User: The target is a MoaD/ThiS family protein from Gammaproteobacteria, and the binder is a nanobody.

Target sequence: MPKVKITSNLHRFFPILADDNLNLAGQSVSEVIQNIEKLAPGFTNYIMDERGAVRRHVVICIDEEFIVDRKNLSDKITEANTLYVFQALTGG

Starting design: QVQLVESGGGLVQAGGSLRLSCAASGRTDSIYFMGWFRQAPGKERESVAAILWSGGSKHYADSVKGRFTISRDNSKNTVYLQMNSLKPEDTAVYYCAALARLSGSSSDYFMYWGQGTQVTVSS

Predicted structure:
Amino acid sequence: MPKVKITSNLHRFFPILADDNLNLAGQSVSEVIQNIEKLAPGFTNYIMDERGAVRRHVVICIDEEFIVDRKNLSDKITEANTLYVFQALTGG
Amino acid sequence: QVQLVESGGGLVQAGGSLRLSCAASGRTDSIYFMGWFRQAPGKERESVAAILWSGGSKHYADSVKGRFTISRDNSKNTVYLQMNSLKPEDTAVYYCAALARLSGSSSDYFMYWGQGTQVTVSS
């Protein structure tokens, strides 16, 4: 399962996501994010808009690459990858 | 911790150009990416451009693609934003940002912000 890293500011709302060894199933960004949502209900409200696209203040990377598909989140993920989800909010 | 200092903002006419700079200091070896965000009055802060510290992958917002170019100078821990063909819609406070690991943990990331620099594009 790919490793998942989330900015610390979301840990106060979703303490279960603060695990150093967070691993979640999925073969695409969208699948991994939906599995994060199952683990931490309400997570996608902070990350995605009502059309399902990534919010403008959110940065998503796979290893050393920014994702390409911010609308459908179709970028492929393997078990060797790390998915990074960062929310750039005012004040931190 | 990481400190960021922006420079290069100002007033420019539509169609003009500006070059923003952001120098990073402190624990710069912990940086994952650096980039630029902007915030206009009454709007939420949005990403403009970013560059990964490893590998140099770049991201641009759709609204600036083809007009803005992000680059870095590794010897000075500095990123630049070249802003060409500026439009009044580009008017905002531009913030340099760096995402960096806290301490030695691979899971604790914190976003550091500069003070912001005003960019005003007049018609």

How does this design sit on the target?

Reply: All structures and outcomes here are computed rather than measured. Numbering is sequential along each chain, with no antibody scheme.

The binder's CDR1 residues Y32 and F33 rest on a hydrophobic patch of target strands formed by V59, C61, Y84 and F86. CDR2 lies along the target's E64, E65 and F66 loop. CDR3 reaches target K5, S8, D20, F86 and A88, while the framework meets target R56, H57, A88 and T90. Each step substitutes binder residues in the best design so far, the incumbent.

User: The first step is S54->R. This CDR2 serine hydrogen-bonds to target E64 and packs against it. Is predicted binding up, down or flat?

Reply: Flat, so the starting design stays. R54 forms a salt bridge with target E64, while binder S106 loses its backbone hydrogen bond to target K5. Trading one polar contact for another may gain little here.

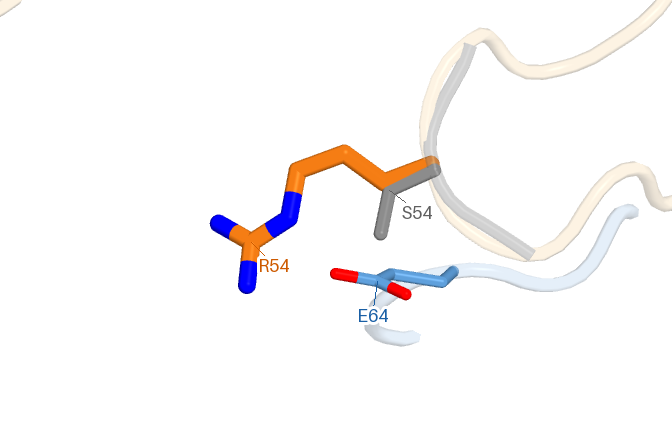
S54->R beside target E64, with the old side chain gray, the new one orange and target residues blue. Only one of the repeated predictions is pictured each time, with dashes for its possible hydrogen bonds; the text counts only contacts that most of the models share.

User: L52 in CDR2 lies against target E64, E65 and F66. How does L52->M change binding?

Reply: It boosts predicted binding, and M52 enters the incumbent. Methionine keeps those contacts and also reaches target C61. Its longer, flexible chain probably fits the hydrophobic patch better, even though binder S54, S106 and Y109 lose some contacts.

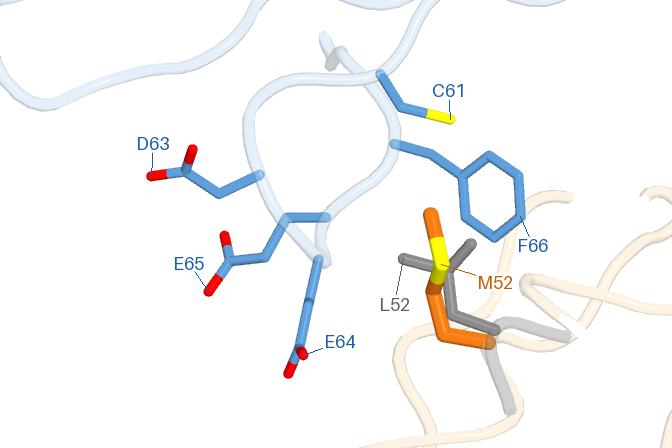
L52->M with target C61, D63, E64, E65 and F66.

User: M52 now touches target C61 and E64 through F66. What does M52->E mean for engagement?

Reply: Probably much weaker engagement, so M52 stays. No reliable complex is predicted. A charge likely suits this hydrophobic contact poorly, and nearby target glutamates may also repel it.

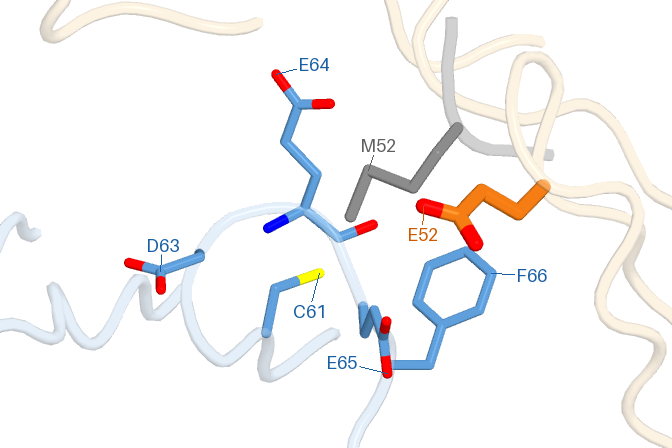
M52->E with target C61 and D63 through F66.

User: F33 in CDR1 contacts target V59, C61, F66 and F86. Does the binder attach better after F33->H?

Reply: No, it is predicted to attach far less well, and F33 stays. The variant finds no convincing placement. Histidine keeps a ring, but one that is probably too small and polar for these nonpolar neighbors.

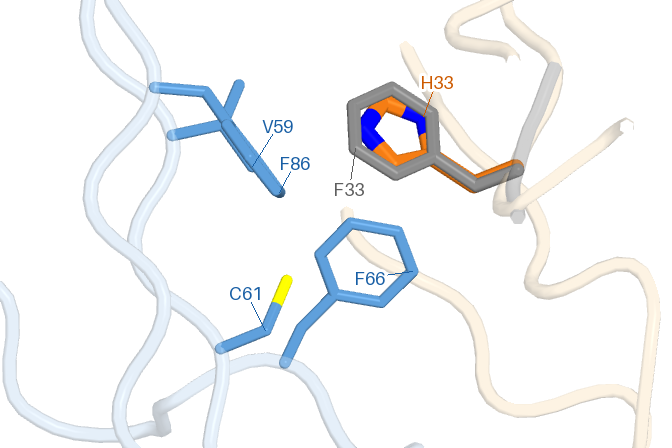
F33->H among target V59, C61, F66 and F86.

User: The incumbent's S54 hydrogen-bonds to target E64. Is the S54->T variant a poorer binder?

Reply: No, it is a predicted equivalent, and S54 stays. Threonine rests against target E64 without the hydrogen bond, while binder S106 regains its bond to target K5. Position 54 seems permissive.

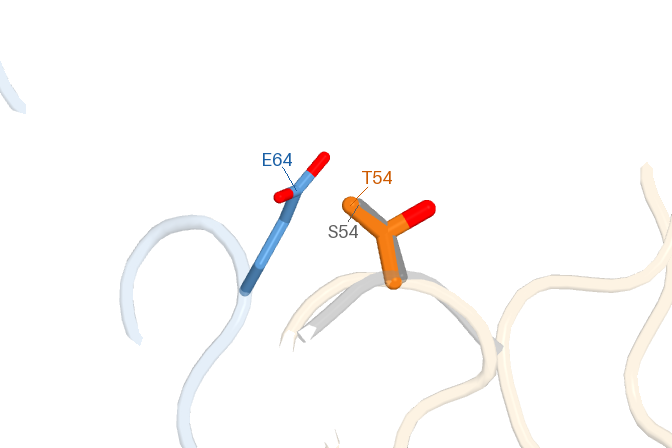
S54->T beside target E64.

User: Next is F33->D/A50->M. F33 sits on the hydrophobic patch, and A50 in CDR2 touches target F66. Up, down or flat?

Reply: Far down in the prediction, with no dependable pose, so neither is kept. Aspartate on a nonpolar surface is a plausible cause, consistent with the histidine result, but methionine could also crowd target F66.

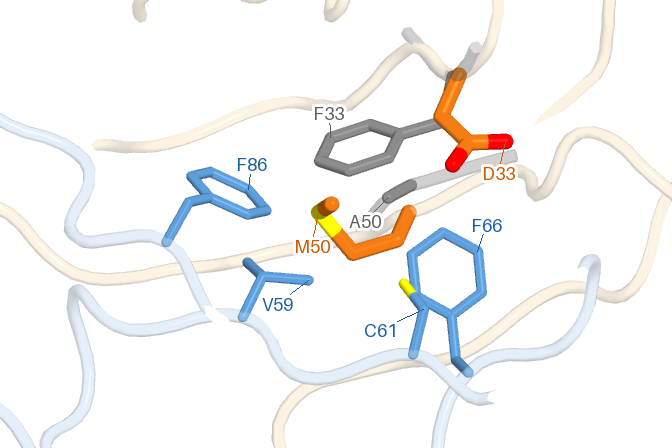
F33->D/A50->M laid onto the earlier design's pose, with target V59, C61, F66 and F86.

User: S57 in CDR2 rests on target E65. What does S57->N do to binding?

Reply: It improves predicted binding, and N57 joins the incumbent. Asparagine keeps that contact and adds a hydrogen bond to the backbone of target F66, which probably secures CDR2 along the loop. Binder E44 also regains a hydrogen bond to target H57.

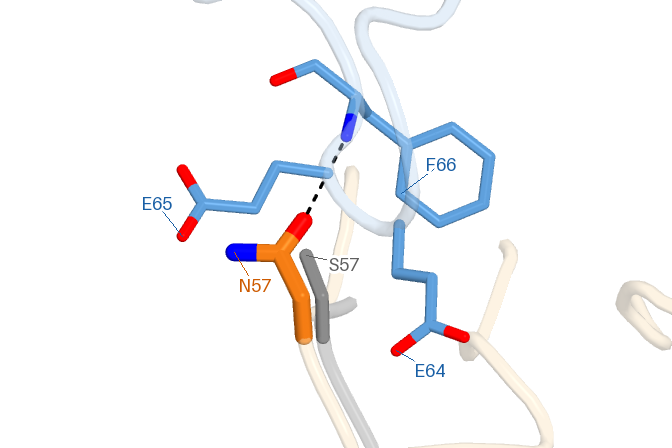
S57->N with target E64, E65 and F66.

User: M52->K/N57->T replaces the methionine reaching target C61 and the asparagine bonded to target F66. What is the consequence?

Reply: Probably much weaker engagement, and the incumbent stands. The complex cannot be modelled with confidence. Lysine might seem suited to the acidic loop, but it may put a charge where nonpolar packing matters. Threonine could contribute too.

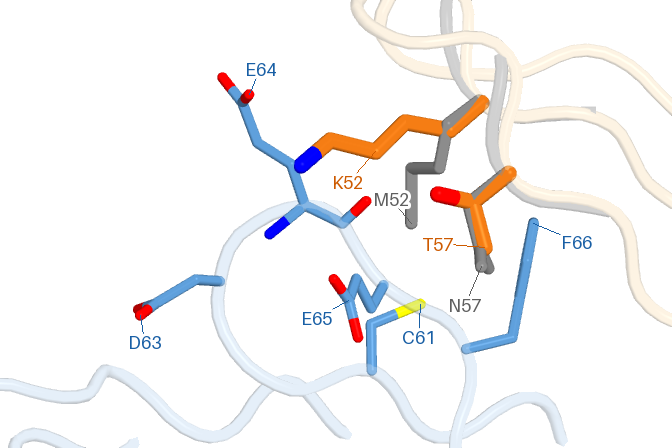
M52->K/N57->T laid onto the earlier design's pose, with target C61 and D63 through F66.

User: Consider N57->V/L99->I. N57 holds the target's E65 and F66, and L99 in CDR3 leans on target F86. Does the binder attach better?

Reply: No, it is predicted to attach less well, so both are dropped. I99 still meets target F86, but V57 only grazes target E64 and F66. Binder Y109 gains contacts, while binder S47 loses a hydrogen bond to target R56. Valine's inability to form asparagine's hydrogen bond is a likely factor, though the substitutions are not separated.

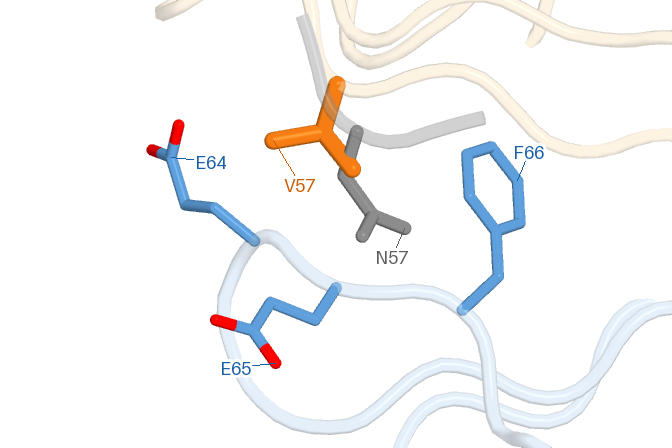
N57->V with target E64, E65 and F66.

User: M52->A/L99->I changes the side chains on target C61 and its neighboring loop, and on target F86. Is this a poorer binder?

Reply: Yes, far poorer by prediction, and neither is kept. No trustworthy pose emerges. Since the previous variant still docks with I99, suspicion falls on alanine, which would leave methionine's space largely empty.

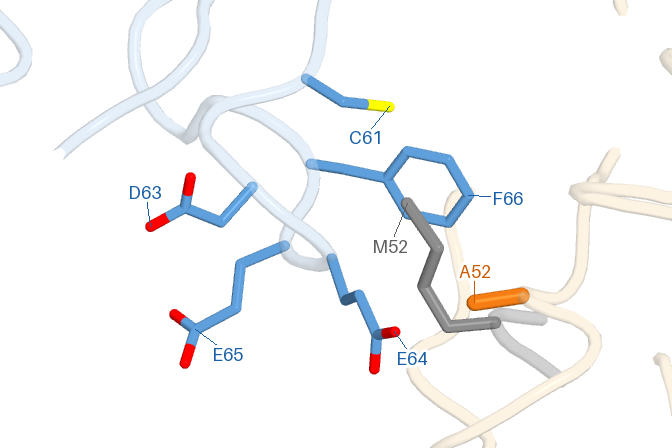
M52->A with target C61 and D63 through F66.

User: I51 in CDR2 only brushes target F66. Is I51->T up, down or flat?

Reply: Flat in the prediction, and I51 stays. Threonine makes equally slight contact, so this side chain probably contributes little to the interface.

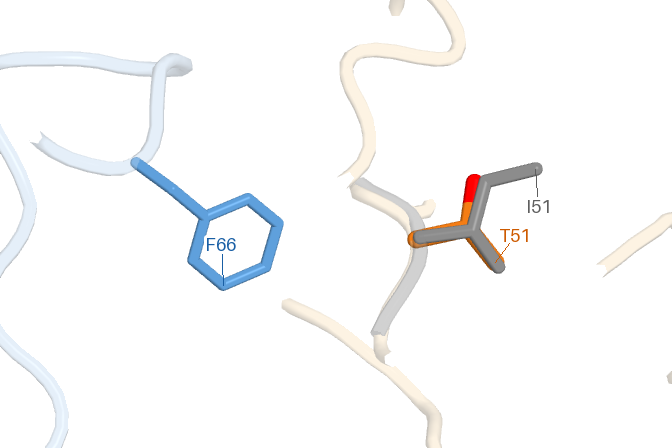
I51->T near target F66.

User: In M52->L/M111->F, M52 spans target C61 and the loop, while M111 in CDR3 touches target A88. How does binding change?

Reply: Predicted binding erodes, so the incumbent stands. F111 spreads over target T7, F86, Q87 and A88, and some hydrogen bonds appear elsewhere. However, L52 misses target C61, and binder F33, F37 and N57 each lose packing. Leucine already ranks below methionine here, so it may account for the decline.

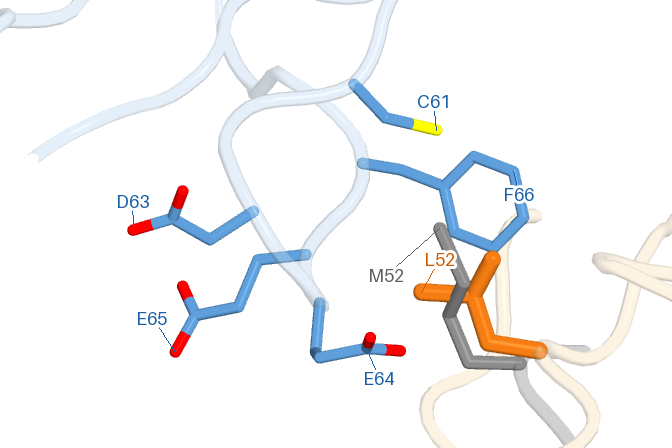
M52->L with target C61 and D63 through F66.

User: N57->I/L99->W alters the hydrogen bond partner of target F66 and the leucine on target F86. What happens to engagement?

Reply: It is probably much weaker, with no credible docking, and both are discarded. Isoleucine cannot supply the side-chain hydrogen bond, and tryptophan may be too bulky beside target F86. Either or both could be responsible.

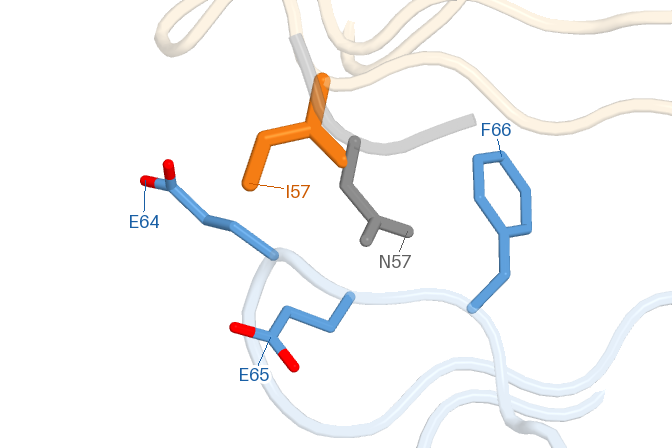
N57->I with target E64, E65 and F66.

User: Now Y32->K/M111->F. Y32 packs against target C61, Y84 and F86 and hydrogen-bonds to the backbone of target D63. M111 touches target A88. Does the binder attach better?

Reply: Yes, it is predicted to attach better, and both carry forward. K32 keeps the backbone bond, lies along target Y84 and F86, and adds a salt bridge with target E64, which loses its hydrogen bond to binder S54. F111 covers target F86, Q87 and A88. Lysine's nonpolar stem and charged tip seem suited to the border between aromatic and acidic residues, but neither substitution can take sole credit.

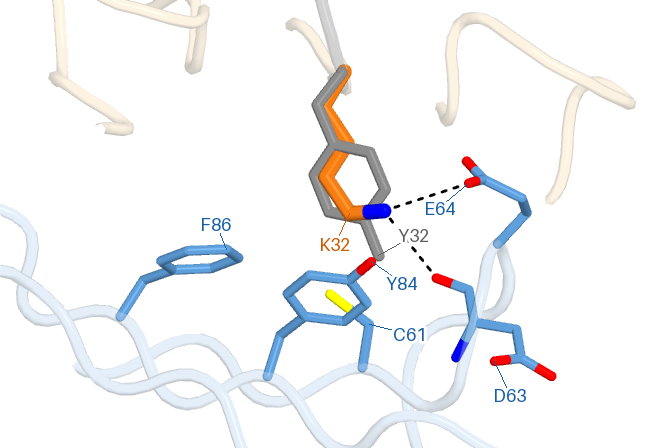
Y32->K with target C61, D63, E64, Y84 and F86.

User: W53 in CDR2 has no persistent target contact, and L99 rests on target F86. Is W53->R/L99->V a poorer binder than the incumbent?

Reply: No, it is a better predicted binder, and both are adopted. R53 also lacks a stable contact, and V99 still touches target F86. Binder F37, S107 and Y109 gain contacts with target H57, D20 and S8 respectively, while binder W113 loses target L89. Smaller valine might let CDR3 settle differently, but the contacts give no clear explanation.

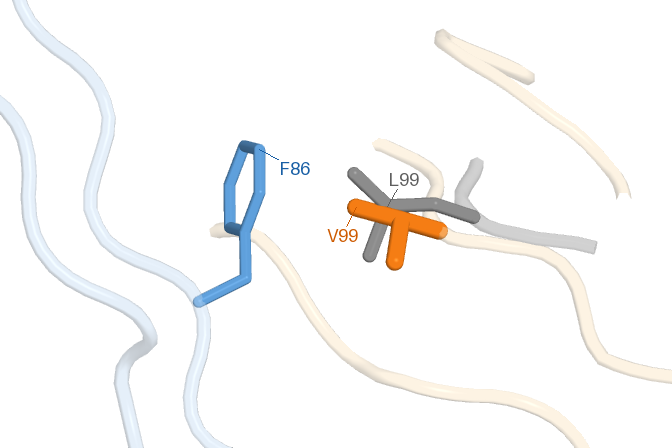
L99->V beside target F86.

User: N57 still lies on target E65 and bonds to the backbone of target F66. Is N57->W up, down or flat?

Reply: Sharply down in the prediction, so N57 stays. The binder has no well-defined placement. The large ring probably cannot fit along the loop or reproduce asparagine's hydrogen bond.

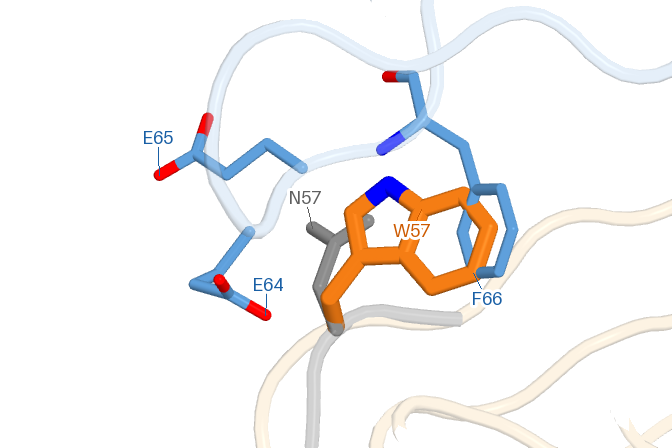
N57->W laid onto the earlier design's pose, with target E64, E65 and F66.

User: F111 now covers target T7, F86, Q87 and A88. How does F111->Q change binding?

Reply: It greatly erodes predicted binding, and F111 stays. Glutamine hydrogen-bonds to the backbone of target Q87 but gives up the ring's packing, and binder H59 picks up target R70. Nonpolar coverage appears to matter more here than a hydrogen bond.

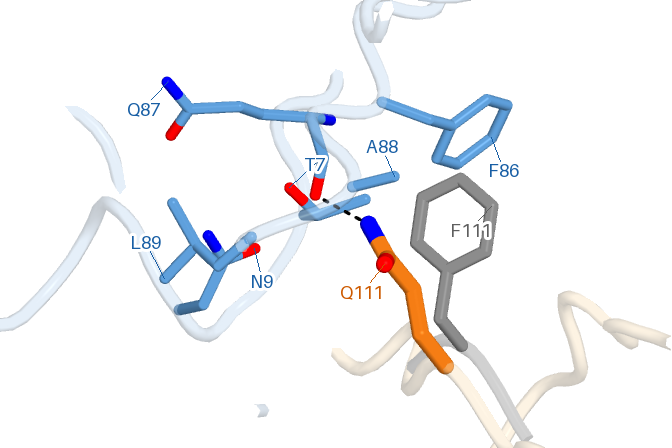
F111->Q with target T7, N9 and F86 through L89.

User: For S54->V/N57->D, S54 rests against target E64, and N57 holds target E65 and F66. What is the consequence?

Reply: Probably no change in engagement, so the incumbent remains. V54 keeps the contact with target E64. D57 packs on target E65 and F66 and preserves the backbone hydrogen bond. Despite the acidic neighbors, a short polar side chain shaped like asparagine seems sufficient.

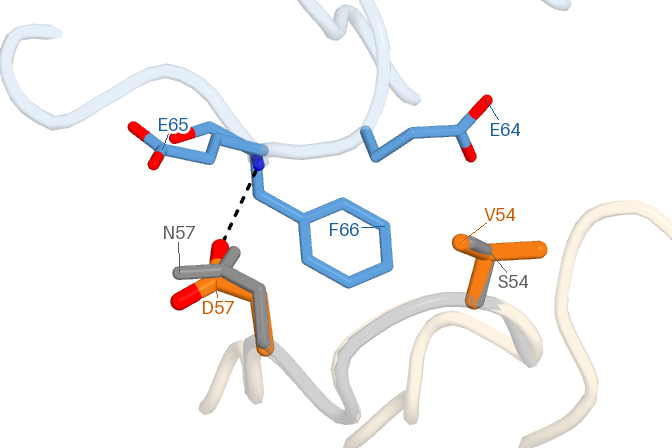
S54->V/N57->D with target E64, E65 and F66.

User: Which design is best overall?

Reply: The one carrying Y32->K/L52->M/W53->R/S57->N/L99->V/M111->F. Its predicted binding is far better than the starting design's, and its interface is modelled with confidence.

Final design: QVQLVESGGGLVQAGGSLRLSCAASGRTDSIKFMGWFRQAPGKERESVAAIMRSGGNKHYADSVKGRFTISRDNSKNTVYLQMNSLKPEDTAVYYCAAVARLSGSSSDYFFYWGQGTQVTVSS

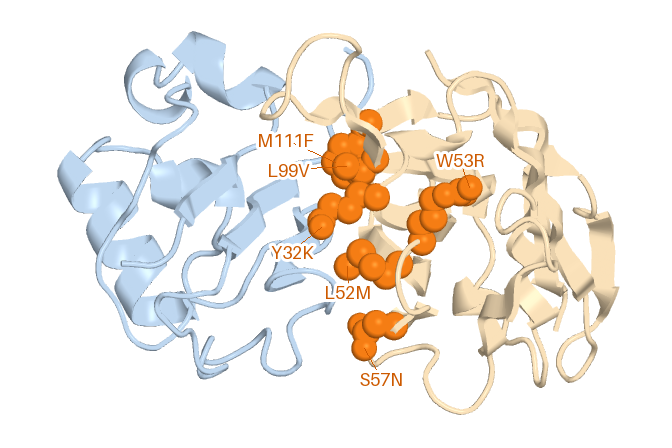
The final complex, with the target pale blue, the binder pale orange and the side chains that differ from the start as orange spheres.

User: What does this target want from a binder?

Reply: The predictions favor nonpolar coverage of target V59, C61, F66, F86 and A88. On the binder, that means phenylalanine at 33, methionine at 52 to reach target C61, and a hydrophobic side chain at 111, where the best design has phenylalanine. Valine at 99 maintains contact with target F86.

Around that core, they favor a short polar residue at binder position 57, asparagine or perhaps aspartate, that bonds to the backbone of target F66. Lysine at 32 suits target D63 and E64, although its benefit is seen only alongside F111. Binder S47 and Y109 add backbone hydrogen bonds to target R56 and S8. Binder position 54 tolerates varied side chains, and 51 accepts threonine.

The predictions argue against polar or charged replacements at 33, 52 and 111, and against bulky or nonpolar ones at 57. Shrinking 52 or enlarging 99 also looks risky, though that evidence comes from paired substitutions.